# Editing a minibinder against an S24/S26 family peptidase

Our target is an S24/S26 family peptidase from a Bacteroidales bacterium, possibly just one domain of it.

Target sequence: MKTGRIVLPNAVMLGQVSEFLREGHSVVIMTKGQSMSPFIRGERDSVELVRQQQVEVGDIVLAQLTPGHYVLHRVNAISGDSLRLKGDGNLDGTELCSIQDVCGTAIAIIRPGDKRIDCLAPRWKRRFRRWTAAPRIVRRIFLGFYRRLKFL

Starting binder: QEEEDELFFNIRLEIDNKEFFEEWDRWWKEHRPEFRSEYRRLKREGKEEEAQKLFERRFKQAMKKMRKFAKKYGKVKIWLYGFDFDEEQ

Predicted starting complex, target first:
């Protein structure tokens, strides 16, 4: 049992991650939460982020929605410089931000055993787009099964 | 004792340049005792909020120094996996 553990707020940690990305470095972070199920499992999967100047629908982005408040979510829609973000595991919740709020884009999902999913590979881009375009009812049904059959 | 040090500023770096990693590791080992001593003093005095602010300031300072070192070696990859700022409570 570890006593006196120091907890670093997300705002502080991700602020530094954002600075590394802005300077052209890549950052691999461990994910938290389940908002990116089924593609990313929090507390087990990591993502490799890089800075991107242009984002597409279906990309996974780290964005700062308000000062100190970050999300790692999928781009659901783009209108001019405005982005609508949505967690893969969310049925209804979305977030609005500007392209300027994007800190980085995921190029890989890294799973236990050093298994790497290349987010830029055509087959994965197609799967991401298919998920993004899925009707709410389809998303609801699949997530329902996924959560009842979670076996990892 | 290593587990406490790893939790305090433990960030794993991946780059192809061993000198970058050694340079940062040398800097961190030189400065860790002072940072830790200041933090522990504030905790002993019951100054929890001040201790937390000190820790956050020192983390930002260390990361800024790491970025300065990184500039000498080109693009680096910072890996936070396996070193864990915190484990879930």
């Amino acid at each position: 049992m570890k006593t006196g553990r120091i907890v670093l707020p997300n705002a502080v940690m991700l602020g530094q991650v954002s600075e590394f990305l802005r300077e052209g470095h890549s950052v691999v972070i461990m994910t938290k939460g389940q908002s990116m199920s089924p593609f990313i499992r929090g507390e087990r999967d990591s993502v490799e982020l890089v800075r991107q100047q242009q984002v597409e629908v279906g990309d996974i982005v780290l964005a700062q929605l308000t000062p100190g408040h970050y999300v790692l979510h999928r781009v659901n829609a783009i209108s001019g410089d405005s982005l609508r973000l949505k967690g893969d595991g969310n049925l209804d919740g979305t977030e609005l931000c500007s392209i300027q709020d994007v800190c980085g884009t995921a190029i890989a999902i890294i799973r236990p055993g050093d298994k790497r999913i290349d987010c830029l590979a055509p087959r994965w881009k197609r799967r991401f787009r298919r998920w993004t375009a899925a009707p709410r009812i389809v998303r609801r049904i699949f997530l329902g099964f996924y959560r009842r059959l979670k076996f990892l | 004792q290593e587990e406490e040090d790893e939790l305090f500023f433990n960030i794993r770096l991946e780059i192809d340049n061993k000198e970058f990693f050694e340079e940062w590791d040398r800097w961190w080992k030189e400065h860790r005792p002072e940072f830790r001593s200041e933090y522990r003093r504030l905790k002993r005095e019951g100054k929890e909020e001040e201790a937390q602010k000190l820790f956050e300031r020192r983390f930002k300072q260390a990361m800024k120094k790491m970025r300065k070192f990184a500039k000498k070696y080109g693009k680096v990859k910072i890996w936070l996996y396996g070193f864990d700022f915190d484990e879930e409570q």

Every structure and outcome here is computed, and none has been checked by experiment.

## E56K + L80Y

We begin with the binder's Glu56, which rests on target Pro9 and Val12, and its Leu80, which makes a backbone hydrogen bond with target Val28. The variant is a poorer predicted binder.

Lys56 keeps the same neighbours, while Tyr80 reaches target Val17, Phe20, Val27 and Ile29, and the binder shifts. That greasy patch may dislike a hydroxyl, or the charge reversal may be responsible.

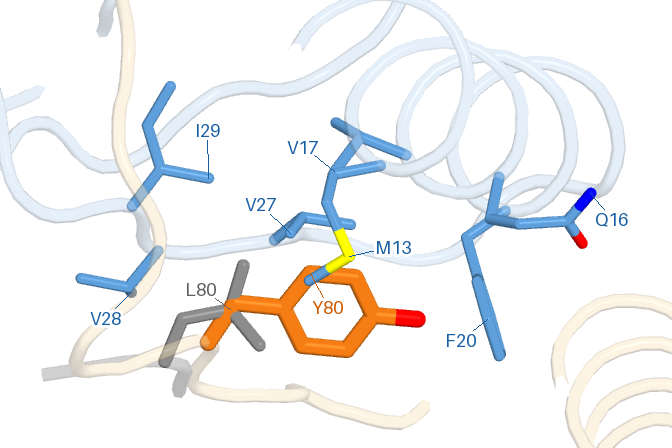
L80Y near target Val17, Phe20, Val27 and Ile29, with the old side chain gray, the new one orange and target residues blue. In every panel, a dashed line is a polar contact in that particular model; a bond that most other predictions lack is treated as absent in the text.

## R67M + D84V

Binder Arg67 hydrogen-bonds to target Gln16, lies against Glu19 and Phe20, and forms a salt bridge with Glu23. Binder Asp84 has no consistent partner. Together, these edits are expected to hurt.

Val84 finds target Lys32. Met67 still packs against the target but cannot make arginine's polar bonds, which is the likely cost.

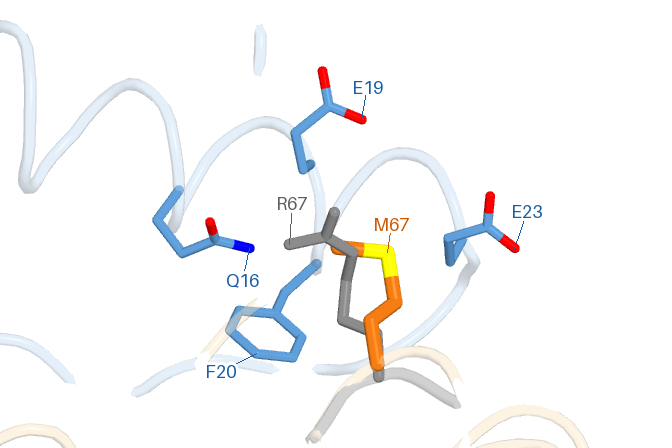
R67M beside target Gln16, Glu19, Phe20 and Glu23.

## M63Q

Now take binder Met63, which sits against target Gln16 and Phe20. With glutamine here, the design is far less likely to bind, by the model.

No reliable bound arrangement emerges, so we have no new contacts to read. Presumably a polar amide is a poor substitute for methionine against an aromatic ring.

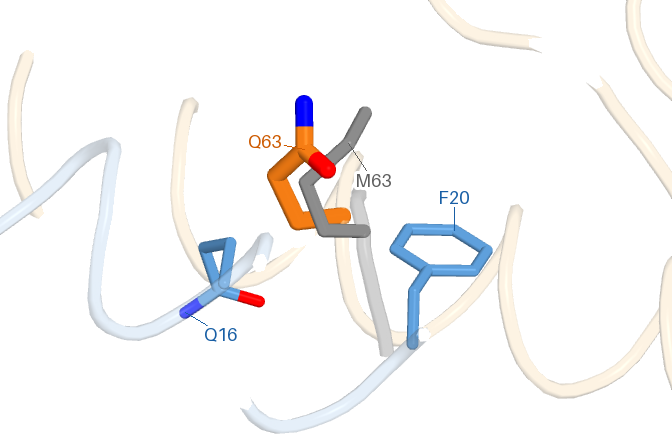
M63Q with target Gln16 and Phe20.

## R67M + E88D

Here methionine again replaces binder Arg67, the partner of target Gln16 and Glu23, and we shorten binder Glu88, which has no regular contact. We get a poorer predicted binder.

Asp88 only grazes target Asn10, and Met67 again lacks the hydrogen bond and salt bridge. Two different companion edits with the same outcome point toward the missing arginine.

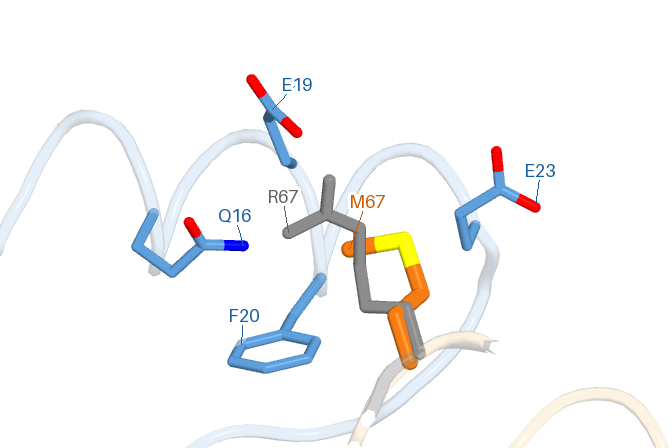
R67M among target Gln16, Glu19, Phe20 and Glu23.

## W79F

Binder Trp79, on the strand that pairs with the target, leans on target Val28. Phenylalanine leaves predicted binding about the same, so we keep the starting design.

Phe79 covers the same valine, suggesting that a single ring is enough.

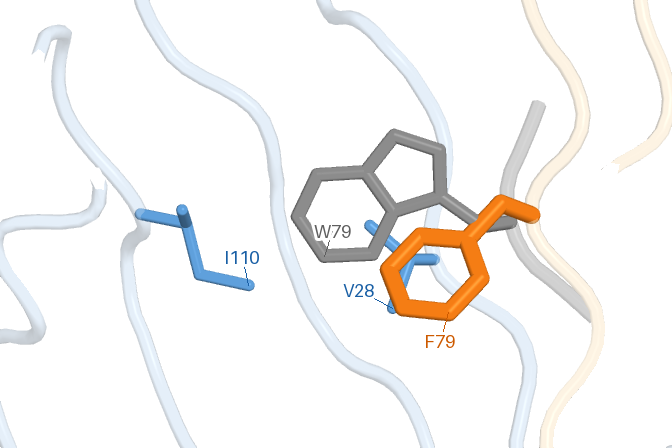
W79F near target Val28 and Ile110.

## R67A + L80M

Next we trim binder Arg67, with its bonds to target Gln16 and Glu23, and replace binder Leu80, the backbone partner of target Val28. This pair is expected to hurt badly.

Met80 adds packing on target Val17, Phe20 and Val27, but Ala67 touches only Phe20. Losing arginine's reach as well as its charge probably outweighs any gain.

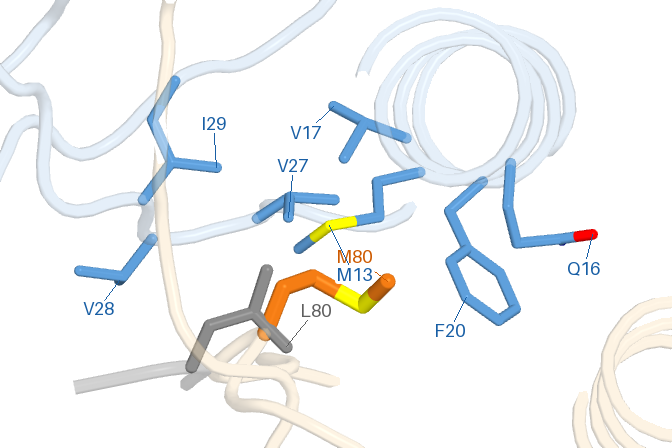
L80M near target Val17, Phe20, Val27 and Val28.

## F55L + M63I

Both edits fall in the binder's second helix, where Phe55 covers target Ile6 and Leu8, and Met63 meets target Gln16 and Phe20. The result is a much poorer predicted binder.

The new side chains keep those partners, so the contacts alone don't explain it. The binder does shift, perhaps because branched isoleucine fits less well than flexible methionine, though Leu55 may contribute.

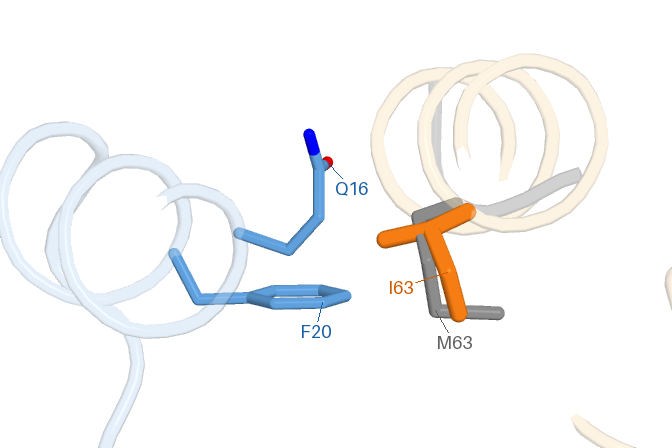
M63I against target Gln16 and Phe20.

## L80F

We return to binder Leu80 and its backbone bond with target Val28, this time editing it alone. The variant is more likely to bind, by the model, and becomes the current lead.

Phe80 preserves that bond and packs against target Met13, Val17, Phe20 and Val27. The ring appears to fill a hydrophobic hollow that leucine underuses. Tyrosine and methionine reach this patch too, but their companion edits prevent a clean comparison.

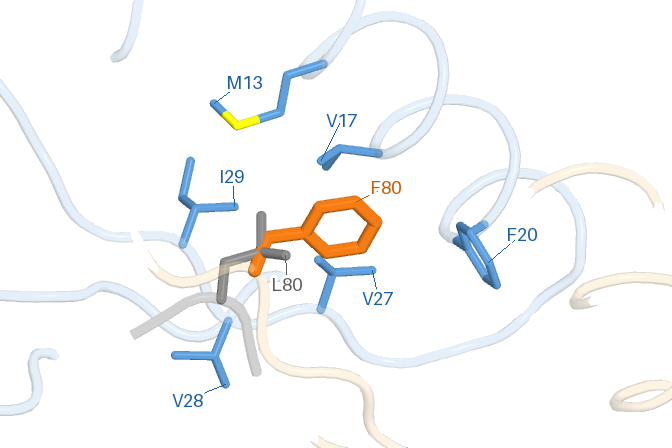
L80F among target Met13, Val17, Phe20 and Val27.

## F55K + R67L

Working from the Phe80 design, we change binder Phe55, over target Ile6 and Leu8, and binder Arg67, bonded to target Gln16 and Glu23. Against the current lead, this is a poorer predicted binder.

Lys55 retains only Ile6, while Leu67 touches Phe20 and Glu23 without polar bonds. Either a charge beside hydrophobic residues or the lost arginine could account for it.

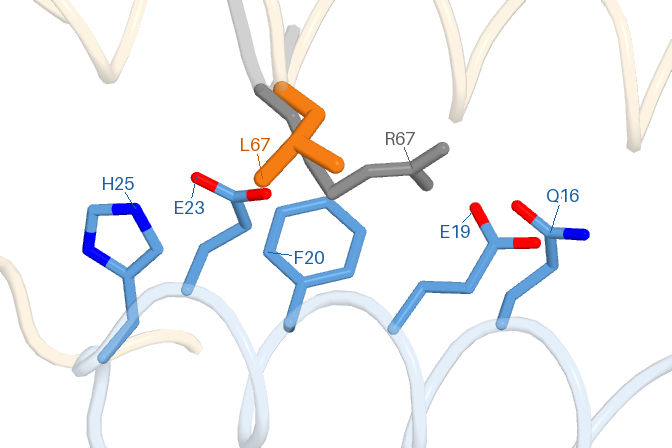
R67L near target Gln16, Glu19, Phe20 and Glu23.

## I78R

Binder Ile78 does double duty: its side chain meets target Phe20, and its backbone pairs with Ser26 and Val28. Arginine here is expected to hurt severely.

Arg78 touches Phe20 and His25 and holds on to Val28, but both it and binder Val76 lose their backbone bonds to Ser26. Accommodating a long, charged side chain seems to peel open this end of the strand pairing.

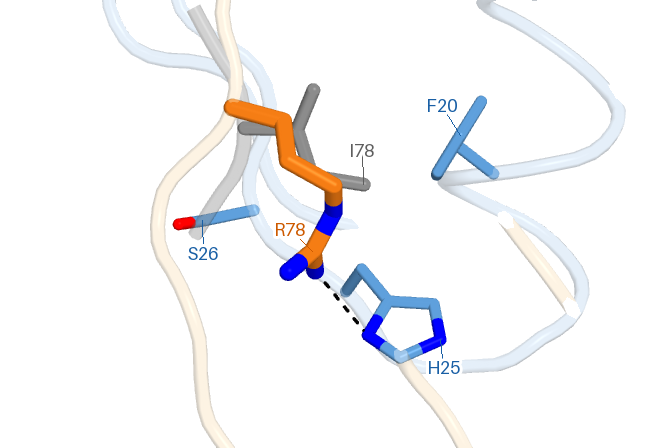
I78R beside target Phe20, His25 and Ser26.

## F55V + V76I

Now we shrink binder Phe55, on target Ile6 and Leu8, and enlarge binder Val76, which rests on target His25 and bonds through its backbone to His25 and Ser26. This is a better predicted binder, and both edits join Phe80 in the current lead.

Val55 touches only Ile6, and Ile76 keeps valine's contacts. As the binder resettles, its Phe83 gains target Leu14 and Ile29. The benefit may come from that repositioning, and we cannot credit either edit alone.

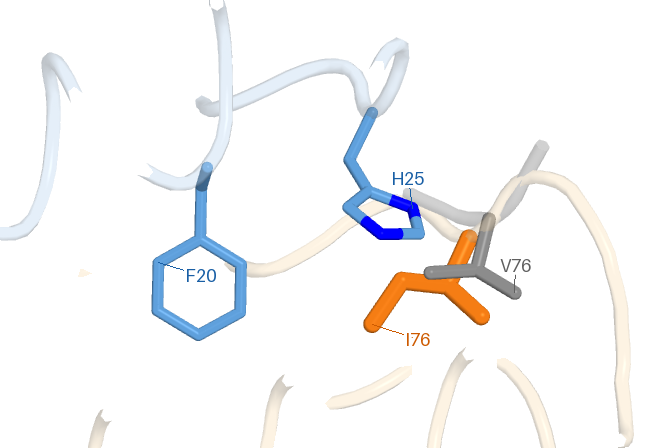
V76I near target Phe20 and His25.

## M63V

What about valine in place of binder Met63, against target Gln16 and Phe20? By the model, the variant is much less likely to bind than the current lead.

Val63 still touches both, but one helical turn away, binder Arg67 loses its hydrogen bond to Gln16 and its packing on Glu23. Methionine's long, unbranched chain may seat the helix so that its neighbours can engage.

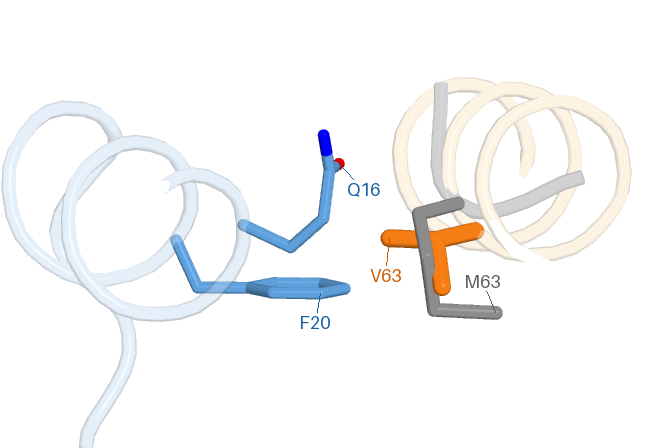
M63V beside target Gln16 and Phe20.

## G74P

Binder Gly74 lies in the loop leading into the paired strand and only brushes target His25. Proline makes this a far poorer predicted binder.

Pro74 has no lasting target contact, but so small a loss explains little. More likely, the turn needs a backbone shape that glycine allows and proline forbids.

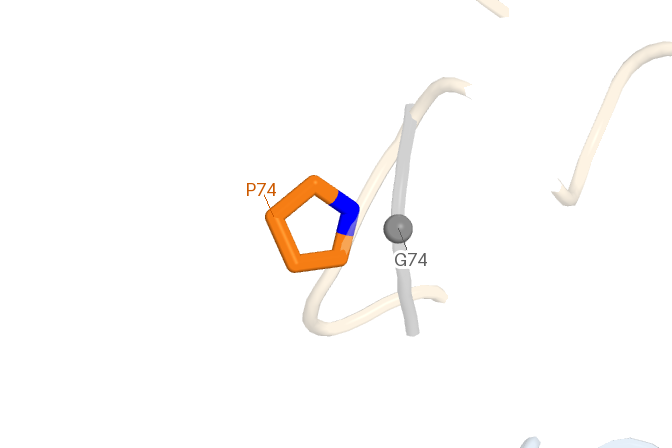
G74P, with no target residue close enough to be drawn.

## E6D + E87D

Here we shorten glutamates near both ends of the binder. Glu6 skims target Ile6, while in the current lead Glu87 hydrogen-bonds with target Thr31, Gly33 and Leu72. The edits are expected to make little difference, and we carry neither forward.

Asp6 just reaches target Lys2, Asp87 has no stable partner, and binder Phe83 and Phe85 lose some packing. These tail contacts may be worth less than they look.

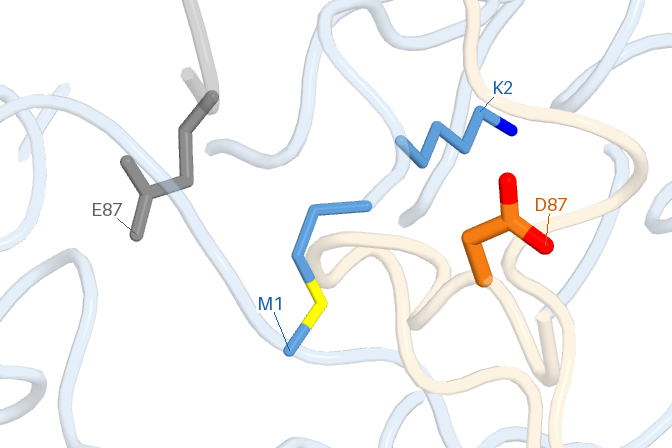
E87D near target Met1 and Lys2, with the old binder laid onto the new pose.

## W79F revisited

Binder Trp79 still lies on target Val28, and we now try phenylalanine in the current lead. The variant is about as likely to bind, by the model, and tryptophan stays.

Phe79 again keeps the valine contact, so the larger ring system seems dispensable in both backgrounds.

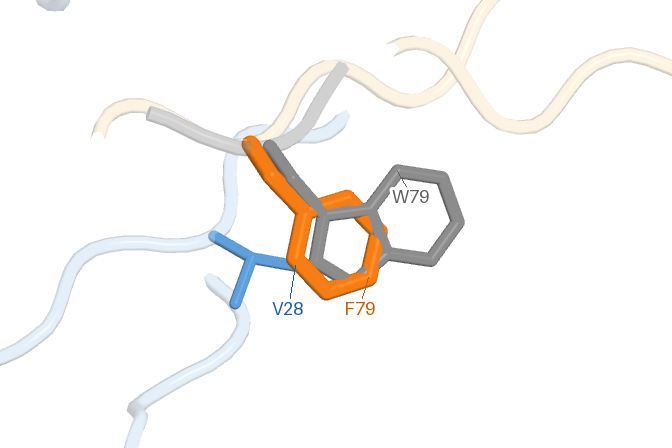
W79F against target Val28.

## R67I

This time binder Arg67, with its links to target Gln16 and Glu23, is edited by itself. Isoleucine is expected to do substantial harm.

Ile67 packs against Glu19, Phe20 and Glu23, yet offers neither hydrogen bond nor salt bridge. With no companion edit, this is our clearest sign that packing alone is insufficient here, although isoleucine's branching may also strain the helix.

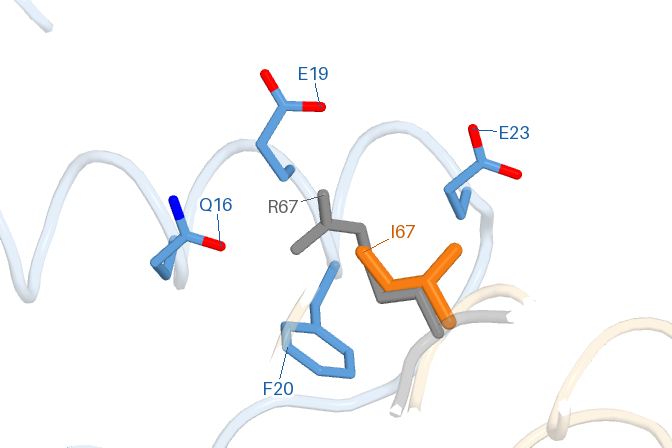
R67I beside target Gln16, Glu19, Phe20 and Glu23.

## Y39I + W79Y

Binder Tyr39, in the first helix, contacts target Ile6, and binder Trp79 contacts target Val28. Predicted binding is essentially unchanged, so the current lead stands.

Ile39 hardly reaches Ile6, but binder Lys43 moves in and may compensate. Tyr79 covers Val28, as the other aromatics do.

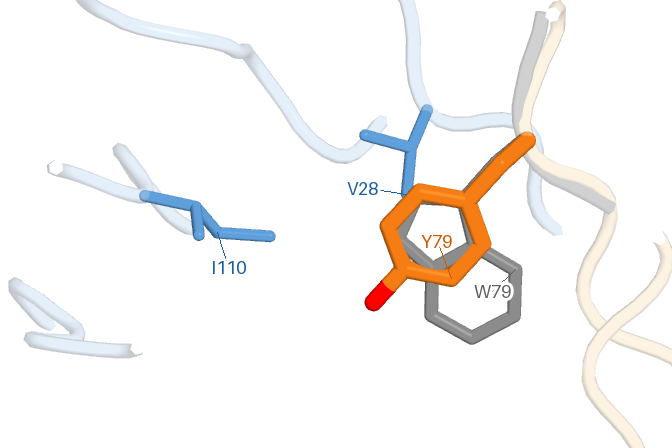
W79Y near target Val28 and Ile110.

## What this target wants from a binder

The best design carries F55V + V76I + L80F. It is a better predicted binder than the starting design, with a confidently modelled interface.

Final binder: QEEEDELFFNIRLEIDNKEFFEEWDRWWKEHRPEFRSEYRRLKREGKEEEAQKLVERRFKQAMKKMRKFAKKYGKIKIWFYGFDFDEEQ

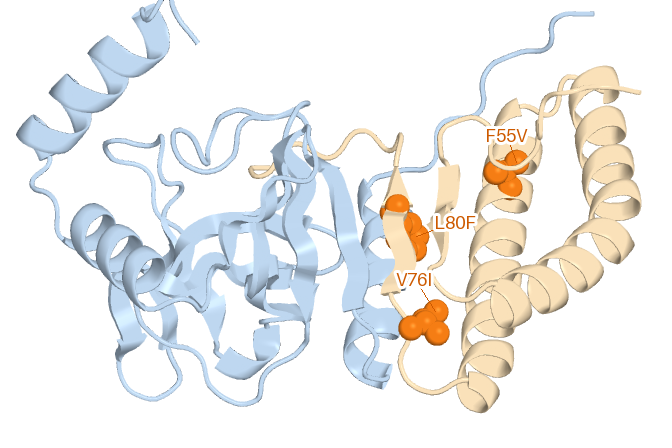
The final complex, with the target pale blue, the binder pale orange and side chains that differ from the start as orange spheres.

The predictions favor a helix and a strand that converge on target Phe20. On the binder's helix, keep long, flexible Met63, and keep Arg67 for its bonds to target Gln16 and Glu23. Every variant that replaces either is a poorer predicted binder.

On the binder's strand, the predictions favor intact backbone pairing with target Ser26 and Val28, hydrophobic Ile78, and phenylalanine at 80 to fill the patch around target Val17, Phe20 and Val27. Glycine at 74 appears to support the turn into that strand. Val55 and Ile76 are favored as a pair.

There is more freedom at binder position 79, where all the aromatics tried serve similarly, and apparently at 6, 39 and 87. The edits to avoid, by these predictions, are polar or branched residues at 63, nonpolar ones at 67, arginine at 78 and proline at 74.